Biochemist: The target is DNA-3-methyladenine glycosylase II from Coriobacteriia: MKYIGDLEYSRPESAFHSLAHSIIEQMLSMKAGRAIESRLRELCDGDYTPECIAGIPAENIKSCGMSFRKVQSLKTLAEYALANDLESLAELPDEDVYKTLVQLPGIGKWTCDMFLLFYLGRPDILPVEDGALRQAFEWLYGAPIVSKEVQAVVCSLWRPYSSTAVRYLYRALNTGLVKEFAQPEMLWS

The starting binder is a nanobody, numbered sequentially along its chain: DVQLQESGGGSVQAGGSLTLSCTASGLTSPPAGMGWYRQAPGKERELIATIISPIIKMYKDSVQGRFIITRDNTGDNTKSTVTLQMNRLKPEDTAVYYCNTVSLSELKETWGQGTRVTVSS

Folding the sequences together gives this model.
């Protein structure tokens, strides 16, 4: 019996929503991040659009429970989205998406990786700094993904399709398999 | 001292099937993953399929739904066998197919010598 079936994942509403969600969620629990995001949706009459985020005073957004740095990042992203077609990032190779997005304050490698992986659906994304991936990788191999020696050897089997492995590992965490089984070989018996 | 032995290559008409087998021997621990790559004349070696855990199999898009990778979970802990069932073969599948395995205990990968697959029109 397979414990994890074919991958299905939900895509965010837009490029803006994908990036804004990641900014809001940075260094927060999923519960805390969702509470803030819910309050921001209420402030924006159900949907936080670039127009809403750019137009509302920063203090109002901060009152949703996020740091002023995150408010500044959201406002800069909103202004960028009003001046540029964020959906056109889909036309760029991964490295050019990174170069474009990391110029925005509060957007680093992790936020770009989540965008490439979950919104743009790129096939070879390996977000080695993500805590969930580190946990699932340790479960899978008994070795730390942050070790460059481990990466060089193991990820040769993953490339150029690393995102498939990453998505399956996230599903193994989300379905509780990582907590239930000490190692993945136990799933085959 | 890990050694890989591939078998099952050969010639077949388009639409036919072949099964490749690869046995890794001399293992001190289960491999971190096993995969199949291919190299057509004048082209770079490309990943076709890999099995890296009971729950993770990955396929190149052009073979998805036609090729099936499986790993034998039984037998001796010093050996591991992976198979690649290739169905509905096309002339563009013609290549030398290489098995690959990865050892975390030695932090290295091992390659087979390759087995030739020829698909004629």
């Amino acid at each position: 019996m397979k414990y994890i079936g074919d991958l299905e994942y939900s895509r965010p509403e837009s490029a803006f929503h994908s990036l804004a969600h990641s900014i809001i969620e940075q260094m927060l629990s999923m519960k805390a991040g969702r509470a803030i995001e819910s309050r921001l949706r209420e402030l924006c009459d159900g949907d936080y659009t670039p127009e809403c985020i750019a137009g509302i005073p920063a203090e109002n957004i901060k009152s949703c429970g996020m740091s002023f740095r995150k408010v500044q990042s959201l406002k800069t992203l909103a202004e960028y989205a009003l001046a540029n077609d964020l959906e056109s990032l889909a036309e760029l190779p991964d490295e050019d998406v990174y170069k474009t997005l990391v110029q925005l304050p509060g957007i680093g490698k992790w936020t770009c990786d989540m965008f490439l992986l979950f919104y743009l659906g790129r096939p070879d994304i390996l977000p080695v700094e993500d805590g969930a991936l580190r946990q699932a990788f340790e479960w899978l191999y008994g070795a730390p993904i942050v070790s460059k020696e481990v990466q060089a050897v193991v990820c040769s089997l993953w490339r150029p399709y690393s995102s498939t492995a990453v998505r399956y590992l996230y599903r193994a965490l989300n379905t509780g398999l990582v907590k239930e089984f000490a190692q993945p070989e136990m799933l085959w018996s | 001292d890990v050694q890989l032995q591939e078998s099952g290559g050969g010639s077949v008409q388009a639409g036919g099937s072949l099964t490749l087998s690869c046995t890794a021997s001399g293992l001190t621990s289960p491999p971190a993953g096993m995969g199949w790559y291919r190299q057509a004349p004048g082209k770079e070696r490309e990943l076709i399929a890999t099995i890296i855990s009971p729950i993770i199999k990955m396929y190149k898009d052009s073979v998805q739904g036609r090729f099936i990778i499986t790993r034998d979970n039984t037998g001796d802990n010093t050996k591991s066998t992976v198979t690649l069932q290739m169905n509905r073969l096309k002339p563009e599948d013609t290549a030398v197919y290489y098995c690959n395995t990865v050892s975390l205990s030695e932090l290295k990968e091992t390659w087979g010598q390759g087995t030739r697959v020829t698909v004629s029109s």

Structural biologist: All structures and binding changes here are computed by a model, not measured.

Biochemist: The first variant makes S53F in CDR2 and L104W in CDR3. Binder Ser53 grazes target Leu140, Pro184 and Trp188, while Leu104 rests on Tyr141 and Val154. Hypothetically, would binding get worse or better?

Structural biologist: Much worse, as predicted, with no reliable pose. The larger rings may crowd the interface.

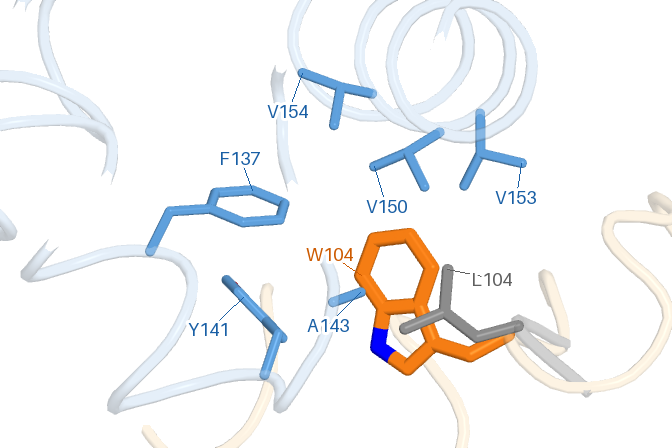
L104W near target Tyr141 and Val154, with the old side chain gray, the new orange and target residues blue. In every panel, a dashed line is a polar contact in that particular model; some don't hold up in repeat predictions, and the text doesn't count them.

Biochemist: Are T50F, K57M and E109Y harmful or helpful? Binder Thr50 contacts target Leu157, Lys57 brushes Thr164 and Tyr168, and Glu109 hydrogen-bonds to Ser156.

Structural biologist: Very harmful, in the model. The placement is uncertain, so contacts cannot show which swap matters.

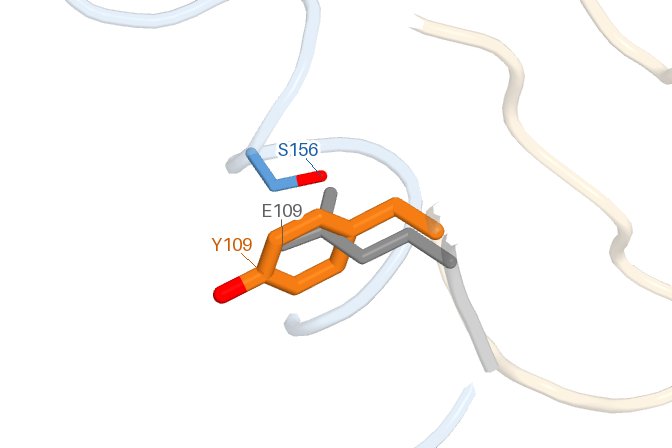
E109Y beside target Ser156.

Biochemist: Could P54F, V102W and L104W boost binding? Binder Pro54 meets target Pro184, Leu187 and Trp188; Val102 meets Val153 and Leu157; Leu104 meets Tyr141 and Val154.

Structural biologist: No, predicted binding drops sharply, without a dependable pose. These positions are already packed and may lack room for aromatics.

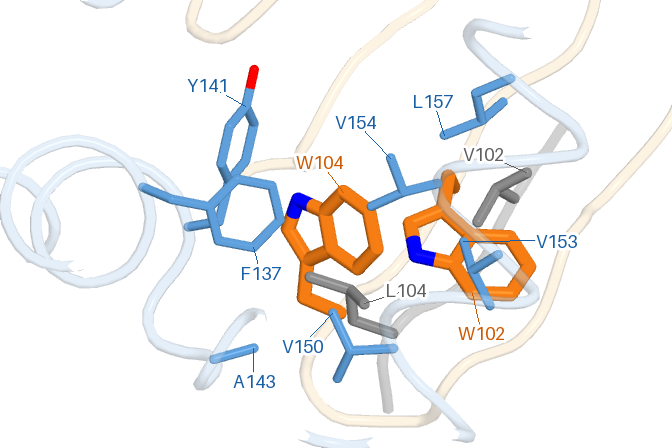
L104W and V102W near target Tyr141, Val153 and Leu157.

Biochemist: Would I55K, N100V and V102D make things worse or better? Binder Ile55 touches target Ile4, Asn100 skims Leu157, and Val102 lies against Val153 and Leu157.

Structural biologist: Worse, by prediction, and the docking is unsettled. Putting charges against hydrophobic residues plausibly costs hydration without compensation.

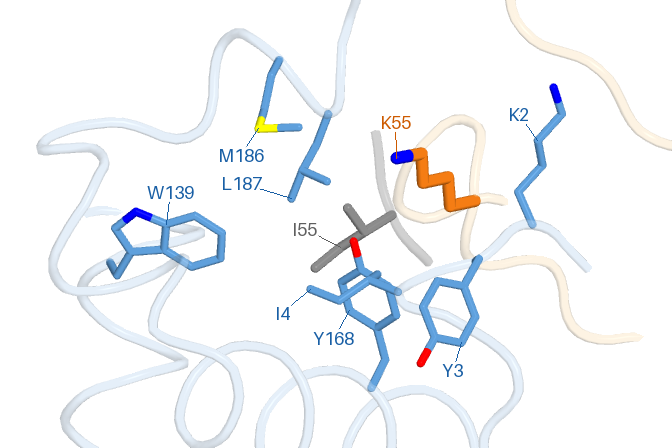
I55K near target Ile4, Trp139 and Tyr168.

Biochemist: Do N100Y, L107V and K108M harm or help? In CDR3, Asn100 grazes target Leu157, Leu107 covers Glu149, Val150 and Val153, and Lys108 brushes Val153.

Structural biologist: They harm predicted binding, leaving no trustworthy pose. Valine might shorten the loop's reach, but that swap is not isolated.

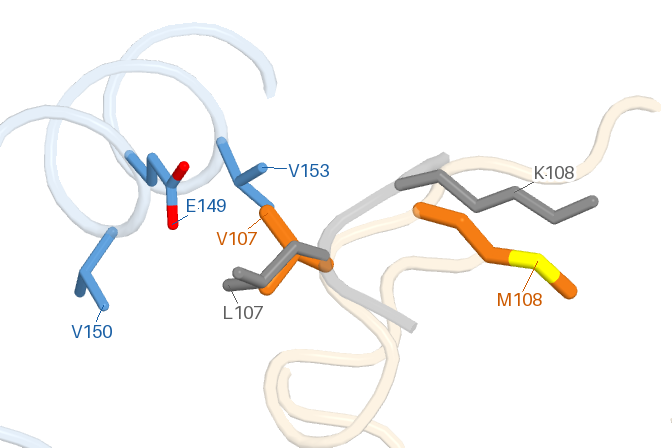
L107V and K108M by target Glu149, Val150 and Val153.

Biochemist: Could G35F, I55N and S103A strengthen binding? Binder Gly35 and Ser103 lightly touch target Leu157 and Val153, respectively, and Ile55 contacts Ile4.

Structural biologist: No, it likely falls steeply, and the model cannot place the binder securely. A ring may not fit where glycine sits.

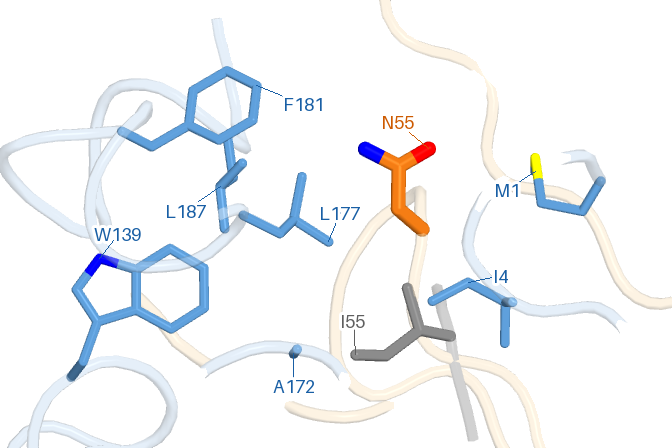
I55N near target Ile4, Trp139 and Leu177.

Biochemist: Worse or better with S53G, I56M and E106T? Binder Ser53 skims target Leu140, Pro184 and Trp188; Ile56 nestles against Ala165, Tyr168 and Leu169; Glu106 has no consistent partner.

Structural biologist: Far worse, computationally, with no convincing pose. Glycine could loosen CDR2, though that is conjecture.

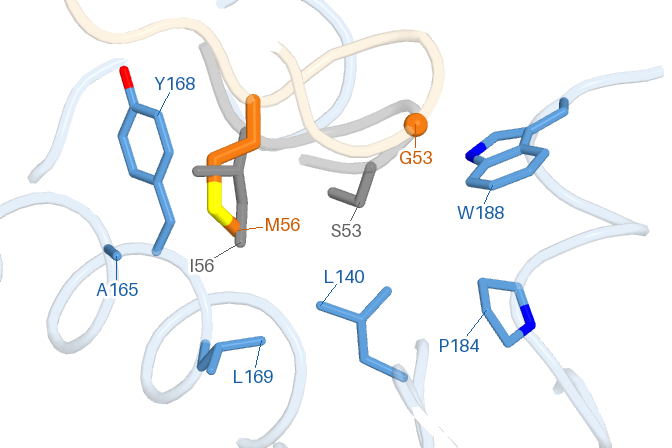
I56M and S53G near target Leu140, Tyr168 and Trp188.

Biochemist: Are G33L, P54I and L107W harmful or helpful? Binder Gly33 grazes target Leu157, Pro54 sits on Pro184, Leu187 and Trp188, and Leu107 on Glu149, Val150 and Val153.

Structural biologist: Predicted to be harmful, with the pose unresolved. Replacing glycine and proline may alter loop shape as well as bulk.

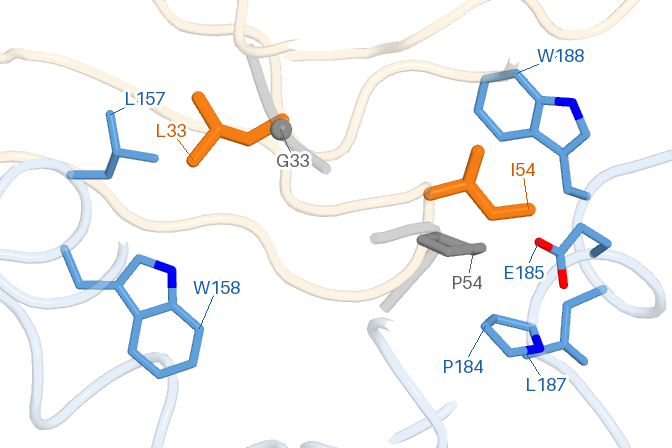
P54I and G33L near target Leu157, Leu187 and Trp188.

Biochemist: Could I51R and S53N boost binding? Binder Ile51 leans on target Trp188, which Ser53 brushes along with Leu140 and Pro184.

Structural biologist: No, they likely reduce it, and no firm pose emerges. This largely nonpolar patch may disfavor added charge.

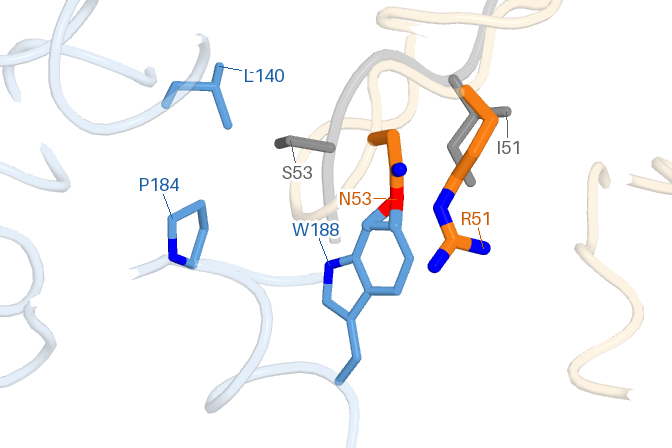
S53N and I51R near target Leu140, Pro184 and Trp188.

Biochemist: Would I56M, M58I and L104R make the binder worse or better? Its Ile56 contacts target Ala165, Tyr168 and Leu169; Met58 contacts Trp158, Tyr161, Thr164 and Ala165; Leu104 contacts Tyr141 and Val154.

Structural biologist: Much better in the prediction, so this becomes the baseline. Flexible Met56 additionally reaches target Leu140 and Trp158, while Ile58 keeps its partners except Ala165. Arg104 hydrogen-bonds to the target's Leu140 backbone and forms a salt bridge with Glu185, although binder Ala32 loses its hydrogen bond to Tyr141. Deeper packing and new polar anchors probably contribute. I56M also appeared in a losing variant, so context seems to matter.

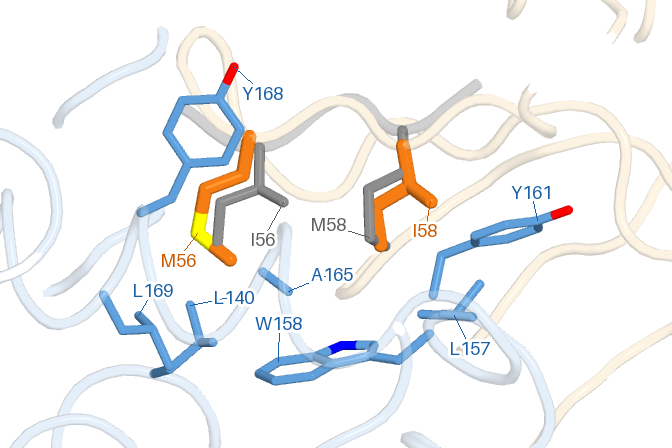
M58I and I56M among target Leu140, Trp158, Tyr161 and Tyr168.

Biochemist: Against that baseline, are S53G, V102A and R104L harmful or helpful? Binder Ser53 skims target Leu187 and Trp188, Val102 covers Val153 and Leu157, and Arg104 holds Leu140 and Glu185.

Structural biologist: Strongly harmful, as modelled. Gly53 makes only glancing contacts and Ala102 loses target Val153. Leu104 settles against Phe137, Tyr141, Val150 and Val153, but that packing apparently cannot offset the losses, which include arginine's hydrogen bond and salt bridge.

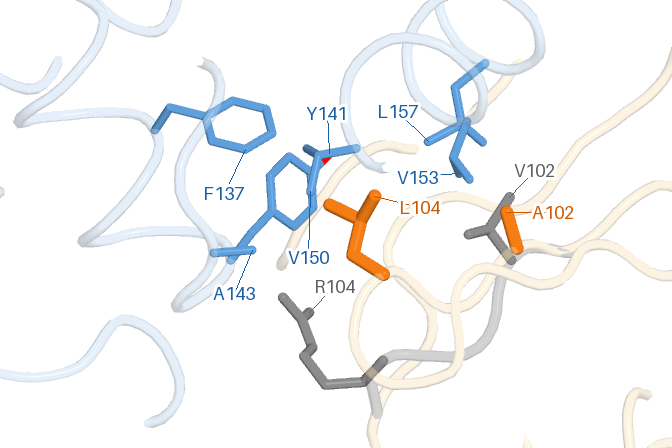
R104L and V102A near target Tyr141, Val153 and Leu157, with the old binder overlaid on the new pose.

Biochemist: Could S53G with I58M improve binding? Binder Ser53 grazes target Leu187 and Trp188, and Ile58 rests on Trp158, Tyr161 and Thr164.

Structural biologist: No, expected binding falls greatly and the pose becomes unreliable. Every variant containing Gly53 has fared badly, suggesting CDR2 tolerates glycine poorly there, though it never appears alone.

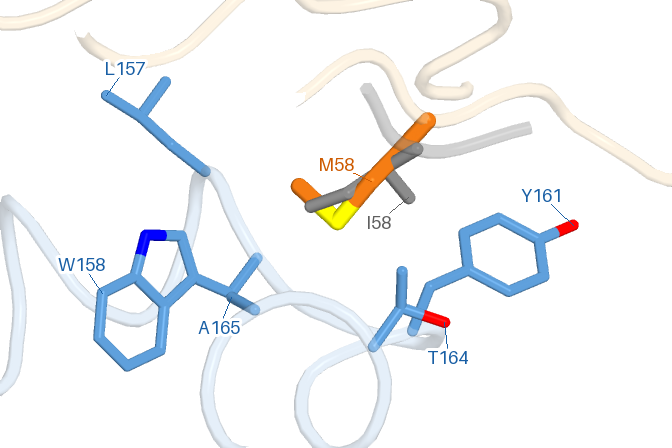
I58M near target Trp158, Tyr161 and Thr164.

Biochemist: Worse or better with P54Y and R104L? Binder Pro54 lies on target Leu187 and Trp188, while Arg104 bonds to Leu140's backbone and Glu185.

Structural biologist: Worse, the model predicts. Tyr54 keeps only target Trp188, and Leu104 returns to Tyr141 and Val154 without the polar bonds. Both reversions to leucine lose, which supports arginine, but each has accompanying swaps.

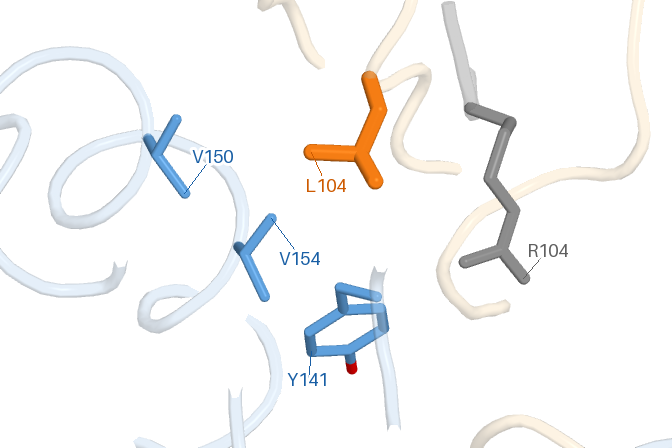
R104L near target Tyr141, Val150 and Val154, with the old binder overlaid on the new pose.

Biochemist: Are I52L and S53T harmful or helpful? Binder Ile52 touches target Leu140, Leu157 and Trp158, and Ser53 brushes Leu187 and Trp188.

Structural biologist: Helpful, by prediction, and both join the baseline. Thr53 packs against target Leu187, perhaps because its extra methyl fills a small gap. Leu52 keeps Leu157 and Trp158 but loses Leu140, and binder Met56 loses Ala165, so contacts only partly explain the gain.

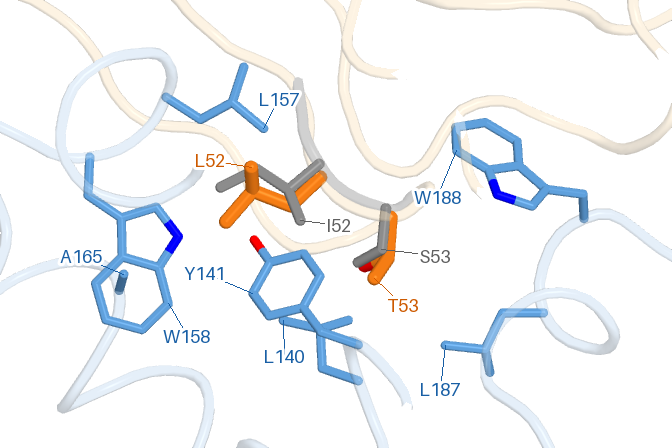
I52L and S53T near target Leu157, Trp158 and Leu187.

Biochemist: Could A32S, I55L and E109V boost binding? Binder Ala32 rests on target Tyr141, Ile55 now just skims Tyr168 and Leu177, and Glu109 hydrogen-bonds to Ser156.

Structural biologist: Yes, they likely do, and all are kept. Ser32 retains target Tyr141 and adds a hydrogen bond to Leu140's backbone, while Leu55 stays peripheral. Val109 trades the Ser156 bond for packing on Leu157, and binder Tyr37 shifts its hydrogen bond from Ser156's backbone to Leu157's. A closer fit around Leu140 and Leu157 may explain the improvement.

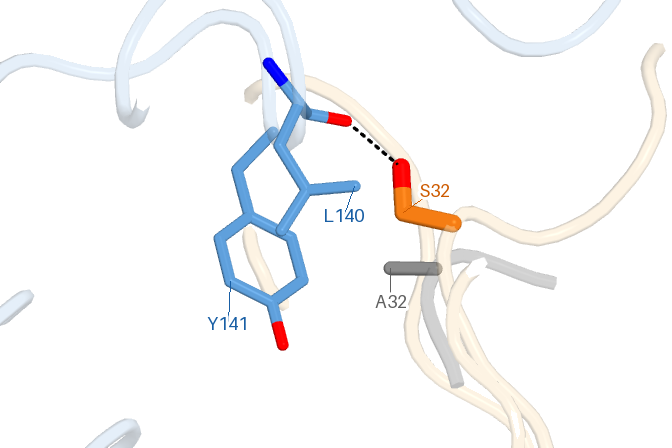
A32S beside target Leu140 and Tyr141.

Biochemist: Which design is best overall?

Structural biologist: That last variant, predicted to bind far better than the start, with a confidently modelled interface. It carries A32S, I52L, S53T, I55L, I56M, M58I, L104R and E109V: DVQLQESGGGSVQAGGSLTLSCTASGLTSPPSGMGWYRQAPGKERELIATILTPLMKIYKDSVQGRFIITRDNTGDNTKSTVTLQMNRLKPEDTAVYYCNTVSRSELKVTWGQGTRVTVSS

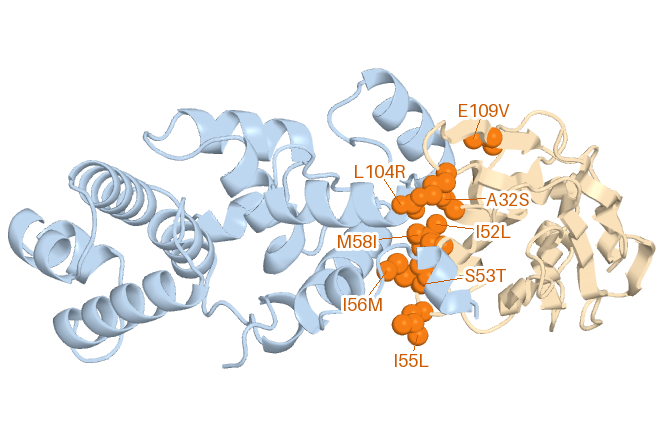
The final complex, target pale blue and binder pale orange, with side chains that differ from the start as orange spheres.

Biochemist: What does this target want from a binder?

Structural biologist: The predictions favor medium-sized nonpolar side chains against its helices. Binder Leu52 meets target Leu140 and Trp158, Met56 meets Tyr168 and Leu169, and Ile58 meets Tyr161, Thr164 and Ala165. Binder Ile51, Thr53 and Pro54 cover the target's Leu187 and Trp188 patch. In CDR3, Val102 and Val109 cover target Leu157, and Leu107 reaches Tyr141 and Val150.

They also favor hydrogen-bond donors facing exposed target backbone: binder Ser32 at Leu140, Tyr37 at Leu157, and Arg104 at Trp139 and Leu140. The salt bridge to target Glu185 is absent from the final model, so arginine's backbone bonding looks the more lasting feature.

They disfavor added aromatic bulk, glycine at binder position 53, replacing Pro54, and charges at 51, 55 or 102. Since swaps always come in groups, these are patterns rather than verdicts on single residues.